Student: The target is the PX domain of human sorting nexin-29: ALINVWIPSVFLRGKAANAFHVYQVYIRIKDDEWNIYRRYTEFRSLHHKLQNKYPQVRAYNFPPKKAIGNKDAKFVEERRKQLQNYLRSVMNKVIQMVPEFAASPKKETLIQLMPFFVDITPPG

The starting minibinder is: MKLIVPGMPYFEDEELKEKIKKKVEEAIEKIKKKYSKEEVLKKADEGEEVEKVKVDDDTILLFFLEKISEDSFMVNVLVYNEKDLQ

Here is the predicted structure of the unmutated complex.
């Protein structure tokens, strides 16, 4: 496929009470590939914005907000899978609803549509 | 069976990044030797870690697999700082 989205890794940033999980999101559009690094709250912000823009997104499964302990690796892995599936559904919706993207998929177009996908320095 | 890693985790600390890269490569080979395809599939279905690797005093890697096709699996890596797990 011309367009792929994966979340191949999750890592912990911060210390003790301020620790949070960061998800590595790998995107490939044709010959362009890049990584972005996002935490759960950034995914949730994306979901809220997309629900307003594309009402069908309201029905997509999005993992619920709940506290994840730093040691709950199985819970983190389940959330990684859920977020990965969510982003794939979003990508498919954008392809369906944005003809210029579907006809000529480009990194720049995706970022303009959803700044969530801009490549930036990972959170420290 | 094939184990696929789409990219390495990003770290500002290049020394740590290289240590993790080496450990991931070693873990992949160990998983291929240790488990049958049936065992790998069961672990992937149940969401169980297949390998746990200590990189240094502070850093632990947990490995999970996700089925892509009949004979290939994505390798997912969770990175923890051992001191942050207190």
């Amino acid at each position: 496929a011309l367009i792929n989205v994966w979340i191949p890794s999750v890592f912990l940033r911060g210390k003790a009470a301020n620790a949070f999980h960061v998800y590595q999101v790998y995107i490939r559009i044709k010959d362009d590939e890049w990584n972005i690094y996002r935490r759960y709250t950034e995914f949730r912000s994306l979901h809220h914005k997309l629900q307003n823009k594309y009402p069908q997104v309201r029905a997509y499964n999005f993992p619920p907000k709940k506290a994840i302990g730093n040691k709950d690796a199985k819970f983190v892995e389940e959330r990684r899978k859920q977020l990965q599936n969510y982003l794939r559904s979003v990508m498919n919706k954008v392809i369906q609803m944005v003809p210029e993207f579907a006809a000529s998929p480009k990194k720049e177009t995706l970022i303009q549509l959803m700044p969530f996908f801009v490549d930036i320095t990972p959170p420290g | 069976m094939k184990l696929i890693v789409p990219g390495m985790p990003y770290f500002e600390d290049e020394e740590l990044k290289e240590k993790i890269k080496k450990k991931v490569e070693e873990a992949i080979e160990k998983i291929k030797k240790k488990y049958s395809k049936e065992e790998v599939l069961k672990k992937a279905d149940e969401g169980e870690e297949v390998e746990k690797v200590k990189v240094d005093d502070d850093t632990i890697l947990l490995f999970f697999l996700e089925k892509i096709s009949e004979d290939s699996f994505m390798v997912n890596v969770l990175v923890y700082n051992e001191k942050d797990l207190q």

Tutor: All the structures here are modeled, so every effect on binding is a prediction rather than a measurement.

Student: Could P9T+Y10L+E46S+M74I boost the binder's affinity for the target?

Tutor: No, it probably reduces predicted binding. In a binder loop, Thr9 gains hydrogen bonds to target Tyr37, and Leu10 keeps the packing on that ring while adding target Phe11. However, binder position 46, in the second helix, loses its backbone hydrogen bond to target Lys74, and binder Pro6 leaves target Tyr26. The losses may outweigh the gains, but no single substitution can be blamed.

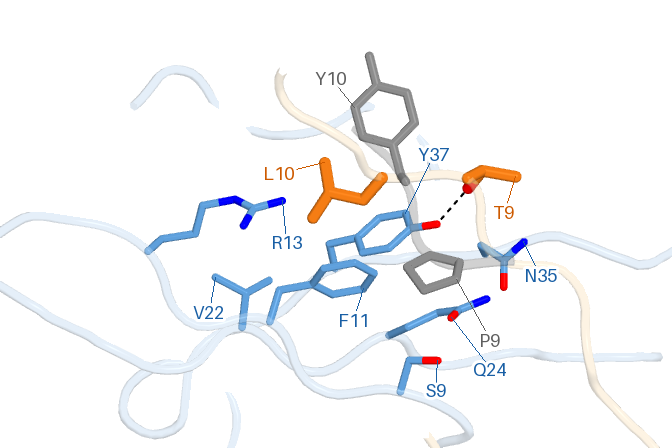
Y10L and P9T near target Phe11, Gln24 and Tyr37, with old side chains gray, new ones orange and target residues blue. The close-ups each come from a single predicted structure, whose polar contacts are dashed; the text counts only contacts that most of the models share.

Student: Would swapping the working design for the V50L variant improve binding?

Tutor: No, it is predicted to be a lateral change. Binder position 50 lies in the second strand, where neither valine nor the larger leucine makes lasting contact with the target.

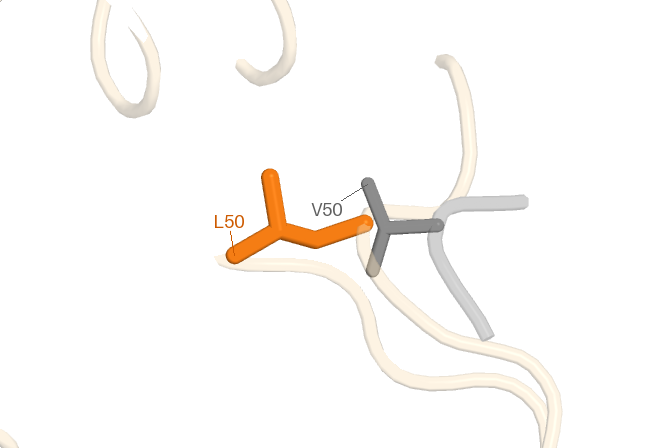
V50L, with no target residue close enough to be drawn.

Student: Does M74V hurt binding?

Tutor: No, predicted binding is essentially unchanged. Binder Met74, in the fourth strand, rests against target Trp6, and so does valine. A shorter hydrophobic side chain seems sufficient for that ring, though it brings no advantage.

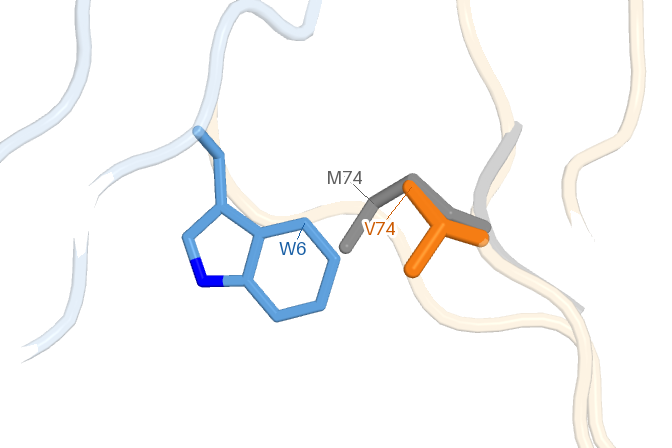
M74V beside target Trp6.

Student: How would you classify the effect of P6R+E66L+N76Q+V77F on affinity: enhancing, neutral or detrimental?

Tutor: Strongly detrimental in the prediction, with no reliable bound arrangement. In the working design, binder Glu66 forms a salt bridge with target Arg80 and a hydrogen bond with target Gln84, which a leucine side chain cannot do. Binder Pro6, Asn76 and Val77 also touch the target, so the cause remains open.

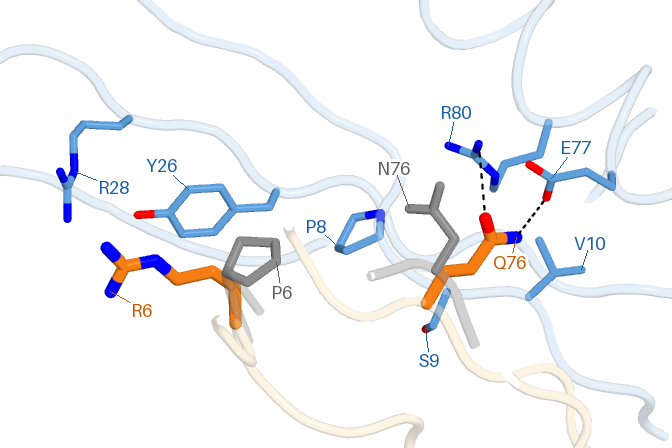
N76Q and P6R with target Pro8, Tyr26, Arg28 and Arg80.

Student: Could F64R weaken the interaction with the target?

Tutor: Unlikely; it is expected to stay similar. Binder Phe64, in the third strand, lies against Ala73 and Glu77 of a target helix. Arginine forms a salt bridge with that glutamate, but the one between binder Glu66 and target Arg80 disappears, so the changes may cancel.

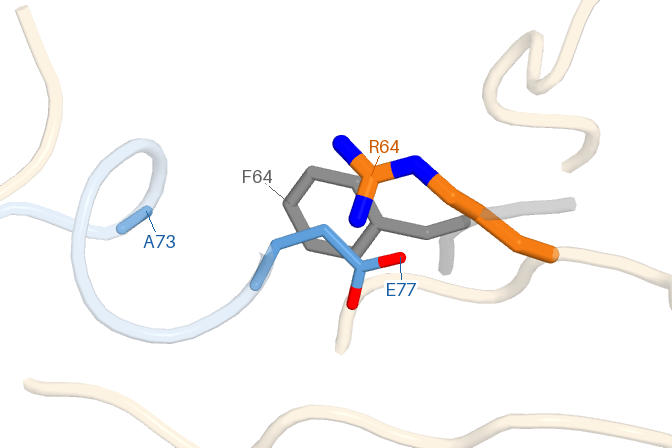
F64R beside target Ala73 and Glu77.

Student: Is it true that M74F+V75F+L85Y would leave binding unaffected?

Tutor: No, predicted binding drops. Binder Met74 originally meets target Trp6, binder Val75 grazes target Pro8, and binder Leu85 rests on target Asn70 and Lys71. The aromatic replacements may be too bulky, but the modeled complex is too uncertain to show where.

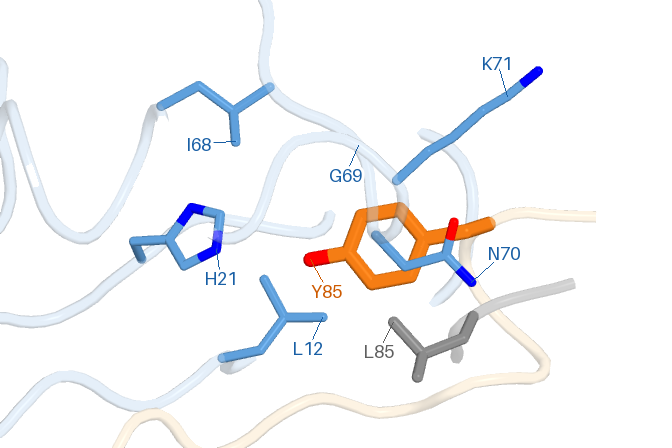
L85Y near target Leu12, His21, Asn70 and Lys71.

Student: Could F64Y boost affinity?

Tutor: No, predicted binding stays level. Tyrosine keeps the ring's contact with target Glu77 and loses the one with target Ala73, and its hydroxyl finds no steady hydrogen bond to the target. The starting sequence remains the working design.

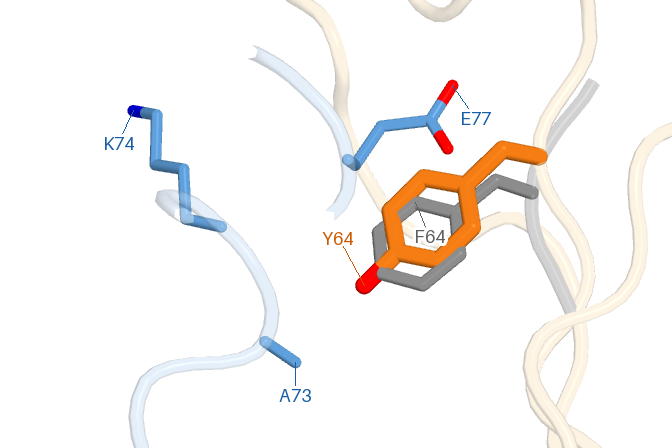
F64Y with target Ala73, Lys74 and Glu77.

Student: Would swapping the working design for the Y10L variant improve binding?

Tutor: Yes, it is a predicted improvement, and it becomes the working design. Leucine packs against target Tyr37 just as the loop's tyrosine does, so the contacts don't explain the gain. The result does suggest that the first variant's probable setback comes from its other substitutions or from their combination.

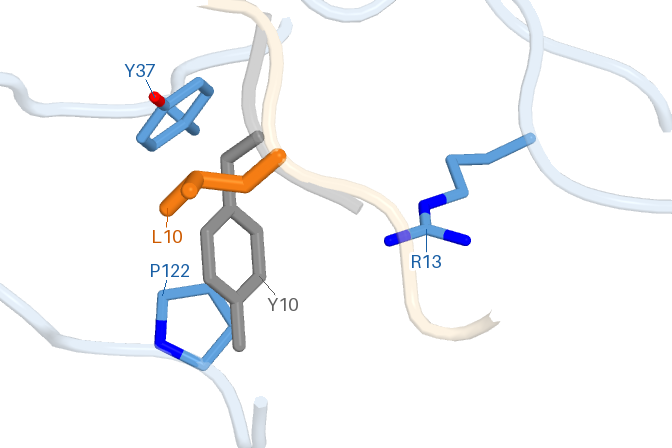
Y10L near target Arg13, Tyr37 and Pro122.

Student: Does L10Y+F11P+F64Y+N81K hurt binding?

Tutor: No, it helps predicted binding greatly, and all four substitutions carry forward. Where binder Leu10 meets only target Tyr37, the restored tyrosine also reaches target Phe11 and Pro122 and makes a backbone hydrogen bond to target Arg13. Binder Lys81 adds packing against target Leu12, which asparagine lacks. Binder Pro11 and Tyr64 only brush the target. Proline restricts the backbone and may settle the loop so that Tyr10 fits better, but no variant tests it alone.

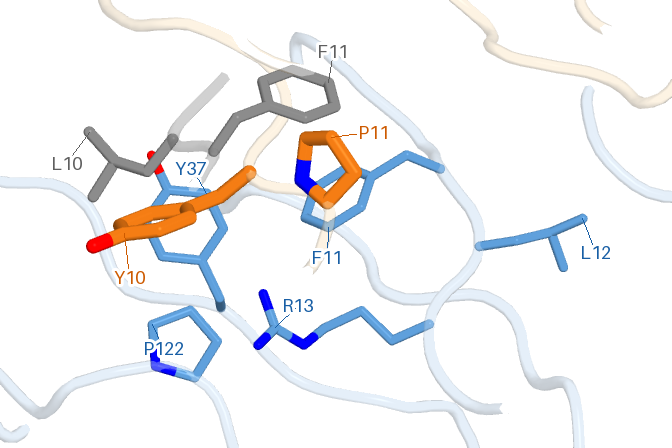
L10Y and F11P with target Phe11, Arg13, Tyr37 and Pro122.

Student: Is the effect of P6I+E18K+K30E on affinity enhancing, neutral or detrimental?

Tutor: Enhancing, by prediction, and this is the new working design. Binder Ile6 keeps proline's contacts with target Pro8 and Tyr26 and adds target Trp6, while its backbone hydrogen bond moves from target Asn35 to Gln24. Isoleucine offers a branched hydrophobic side chain and the backbone NH that proline lacks. Binder positions 18 and 30, in the first helix, make no steady target contact, so Ile6 is a plausible contributor, though its effect isn't isolated.

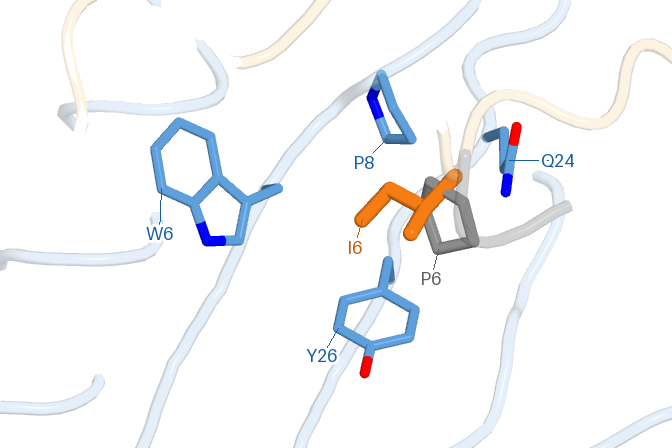
P6I among target Trp6, Pro8, Gln24 and Tyr26.

Student: Could I68V weaken the interaction?

Tutor: Unlikely; modeled binding stays similar. Binder position 68, in the third strand, touches target Trp6 with either side chain, so isoleucine's extra carbon seems dispensable. The working design keeps Ile68.

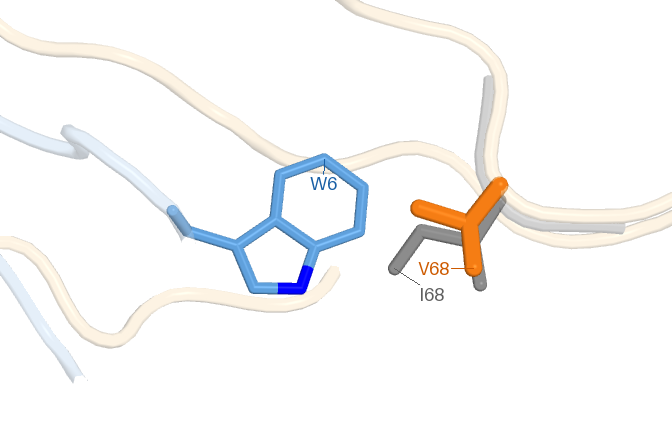
I68V beside target Trp6.

Student: Is it true that M8N+P11A+E12Y+V77H would leave binding unaffected?

Tutor: No, predicted binding drops slightly. Binder His77 preserves valine's backbone hydrogen bonds with target Pro8 and Val10 and adds contact with target Ser9. The binder loop loosens, however: Asn8 lacks methionine's backbone hydrogen bond to target Tyr37, Tyr12 hardly reaches target Arg13, and Ile6 loses target Pro8 and Gln24. That may account for the small decline.

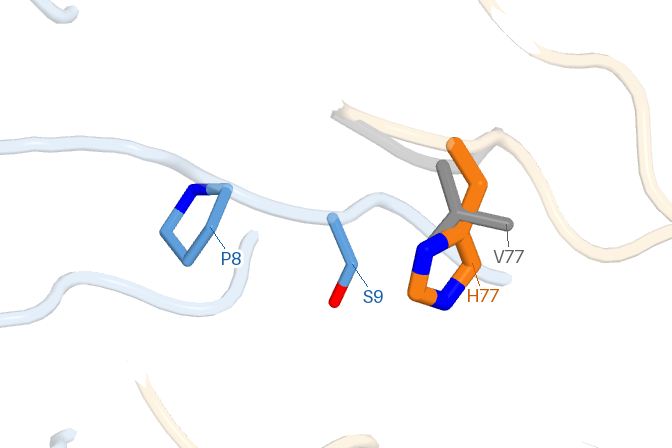
V77H next to target Pro8 and Ser9.

Student: Could M74W boost affinity?

Tutor: No, it is predicted to reduce binding sharply. Tryptophan keeps the contact with target Trp6 and adds target Asn4, but binder Ile6 comes off target Pro8, and binder Ile6 and Met8 both lose their backbone hydrogen bonds to target Gln24. Since valine is tolerated here in the starting design, a reasonable inference is that the large ring disturbs how the loop sits.

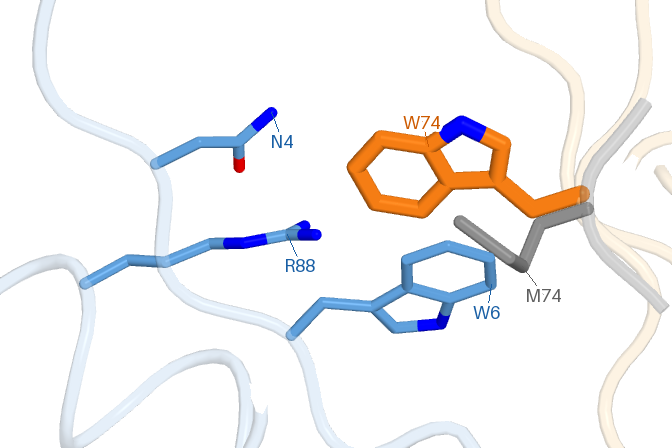
M74W with target Asn4, Trp6 and Arg88.

Student: Would swapping the working design for the Y64W+I68W+N76Y+L78N variant improve binding?

Tutor: No, it is a large predicted setback, and the binder cannot be placed with confidence. In the working design, binder Leu78 nestles against target Val10, Val76 and Glu77, and binder Asn76 meets target Pro8 and Arg80. Making position 78 polar could sacrifice hydrophobic packing, while the three larger rings could crowd the interface. These effects can't be separated.

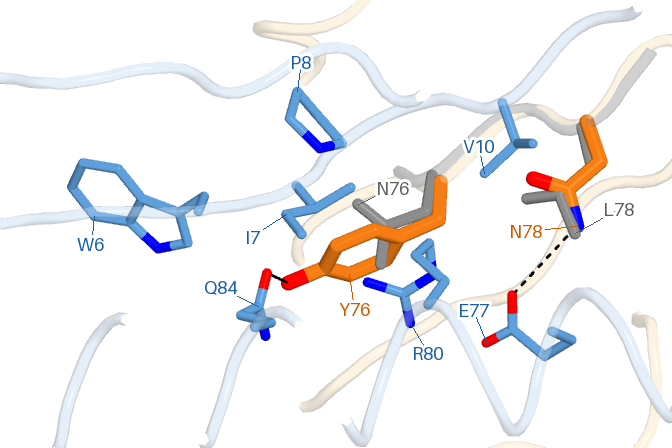
L78N and N76Y near target Pro8, Val10, Glu77 and Arg80.

Student: Does Y10D+P11S+Y64P+M74L hurt binding?

Tutor: No, computed binding is essentially unchanged. Binder Asp10 gives up tyrosine's packing on target Tyr37 and Pro122, but keeps target Phe11 and forms a salt bridge with target Arg13, which may compensate. Binder Pro64 still touches target Glu77, and binder Leu74 still touches target Trp6. None of these substitutions is carried forward.

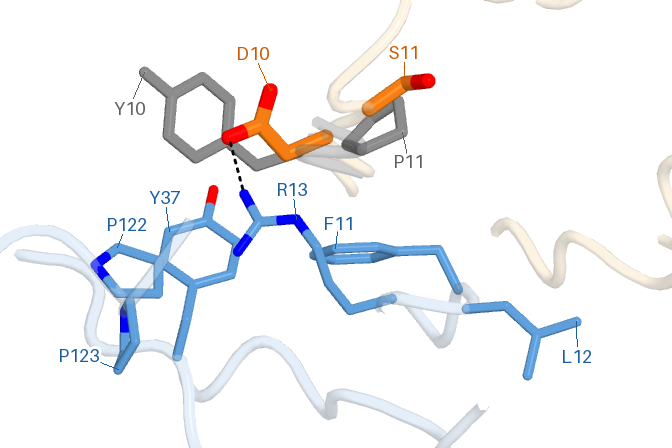
Y10D and P11S with target Phe11, Arg13, Tyr37 and Pro122.

Student: How would you classify Y64F: enhancing, neutral or detrimental?

Tutor: Detrimental, with a large fall in predicted affinity. Both rings lie against target Glu77, and the losses appear elsewhere: binder Ile6 leaves target Trp6, and binder Met8 loses its backbone hydrogen bonds to target Gln24 and Tyr37. The local contacts don't explain this. The hydroxyl is hardly a general requirement, since the two rings perform alike in the starting design and proline is tolerated in the preceding combination.

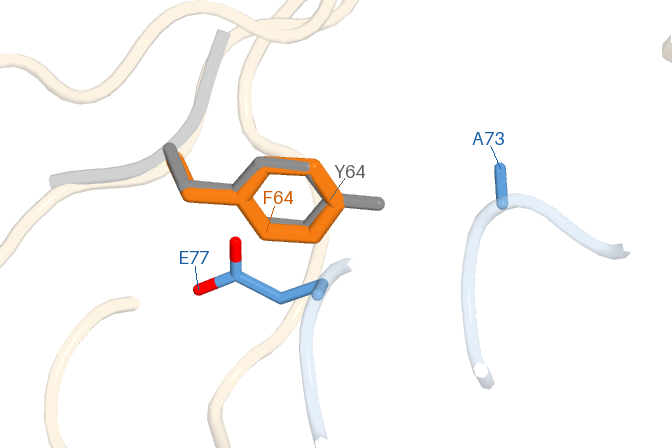
Y64F beside target Ala73 and Glu77.

Student: Could G7Q+Y10F+Y64M+K81Y weaken the interaction?

Tutor: Yes, it is expected to weaken it. Binder Gln7 gains packing on target Pro8, Tyr26 and Asn35, binder Tyr81 reaches target Phe11 and Arg13, and binder Met64 retains target Glu77. But binder Phe10 only skims the patch that tyrosine covers, and backbone hydrogen bonds vanish from binder Ile6 to target Gln24 and from binder Met8 to target Tyr37. The added packing apparently cannot make up for a poorly seated loop.

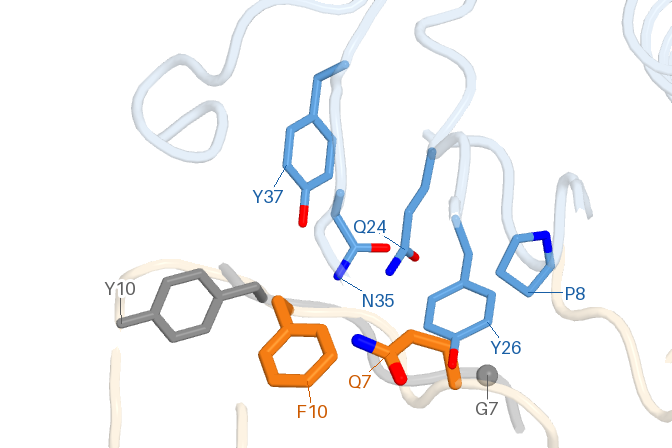
Y10F and G7Q near target Pro8, Tyr26, Asn35 and Tyr37, with the old binder laid onto the new pose.

Student: Is it true that E38K+G47D+N76K would leave binding unaffected?

Tutor: No, predicted binding drops steeply, leaving no dependable model of the complex. Of these binder positions, only Asn76 steadily touches the target, at Pro8 and Arg80. Lysine there would put a positive charge near that arginine, so repulsion is plausible. The other substitutions, in the second helix and a loop, could also disturb the binder's own shape.

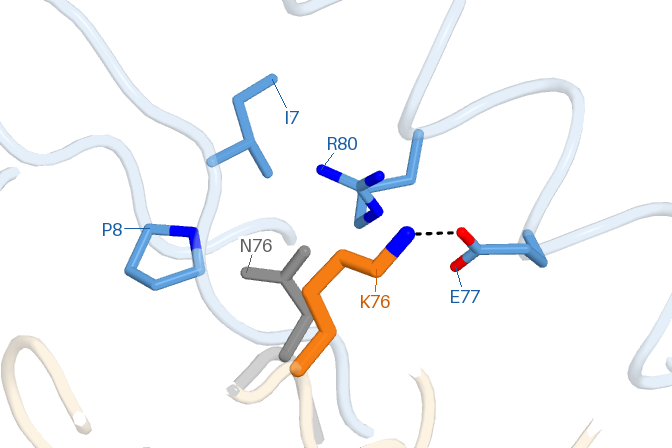
N76K with target Ile7, Pro8, Glu77 and Arg80.

Student: Which design comes out best overall?

Tutor: It is the working design carrying P6I+F11P+E18K+K30E+F64Y+N81K relative to the start, with binder position 10 back at tyrosine. It is predicted to bind far better than the starting design.

Its sequence is: MKLIVIGMPYPEDEELKKKIKKKVEEAIEEIKKKYSKEEVLKKADEGEEVEKVKVDDDTILLFYLEKISEDSFMVNVLVYKEKDLQ

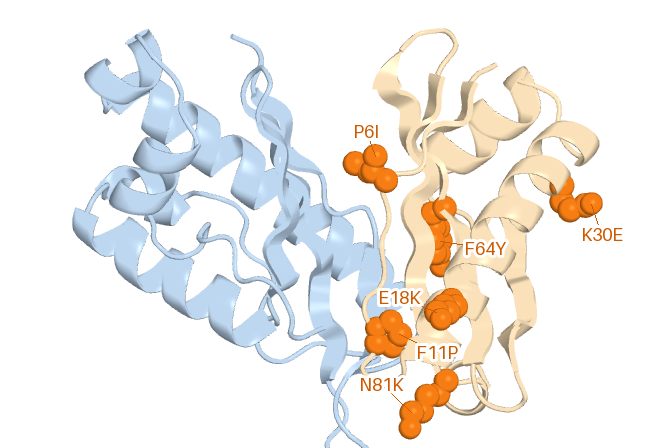
The whole final complex, with the target pale blue, the binder pale orange and the side chains that differ from the start as orange spheres.

Student: What does this target want from a binder?

Tutor: The predictions favor a binder strand paired with the target's backbone, here through binder Val77 and Val79 against target Pro8 and Val10. Around it, the best design keeps hydrophobic Leu78 against target Val10 and Val76, compact, neutral Asn76 beside target Arg80, and acidic Glu66 paired with target Arg80 and Arg88. Variants replacing any of those three fare much worse, though always with other substitutions present.

They also favor a closely seated binder loop, with aliphatic Ile6 on target Trp6, Pro8 and Tyr26, and backbone hydrogen bonds to target Gln24 and Tyr37. Binder Tyr10, next to Pro11, covers target Phe11, Tyr37 and Pro122, although leucine or aspartate can serve in other contexts. Modest aliphatic side chains at binder positions 68 and 74 suit target Trp6.

The predictions argue against tryptophan at binder position 74, against exchanging Tyr64 for phenylalanine in the final design and, more tentatively, against bulk or positive charge at binder position 76. Extra packing tends not to pay when the loop loses its backbone hydrogen bonds to the target.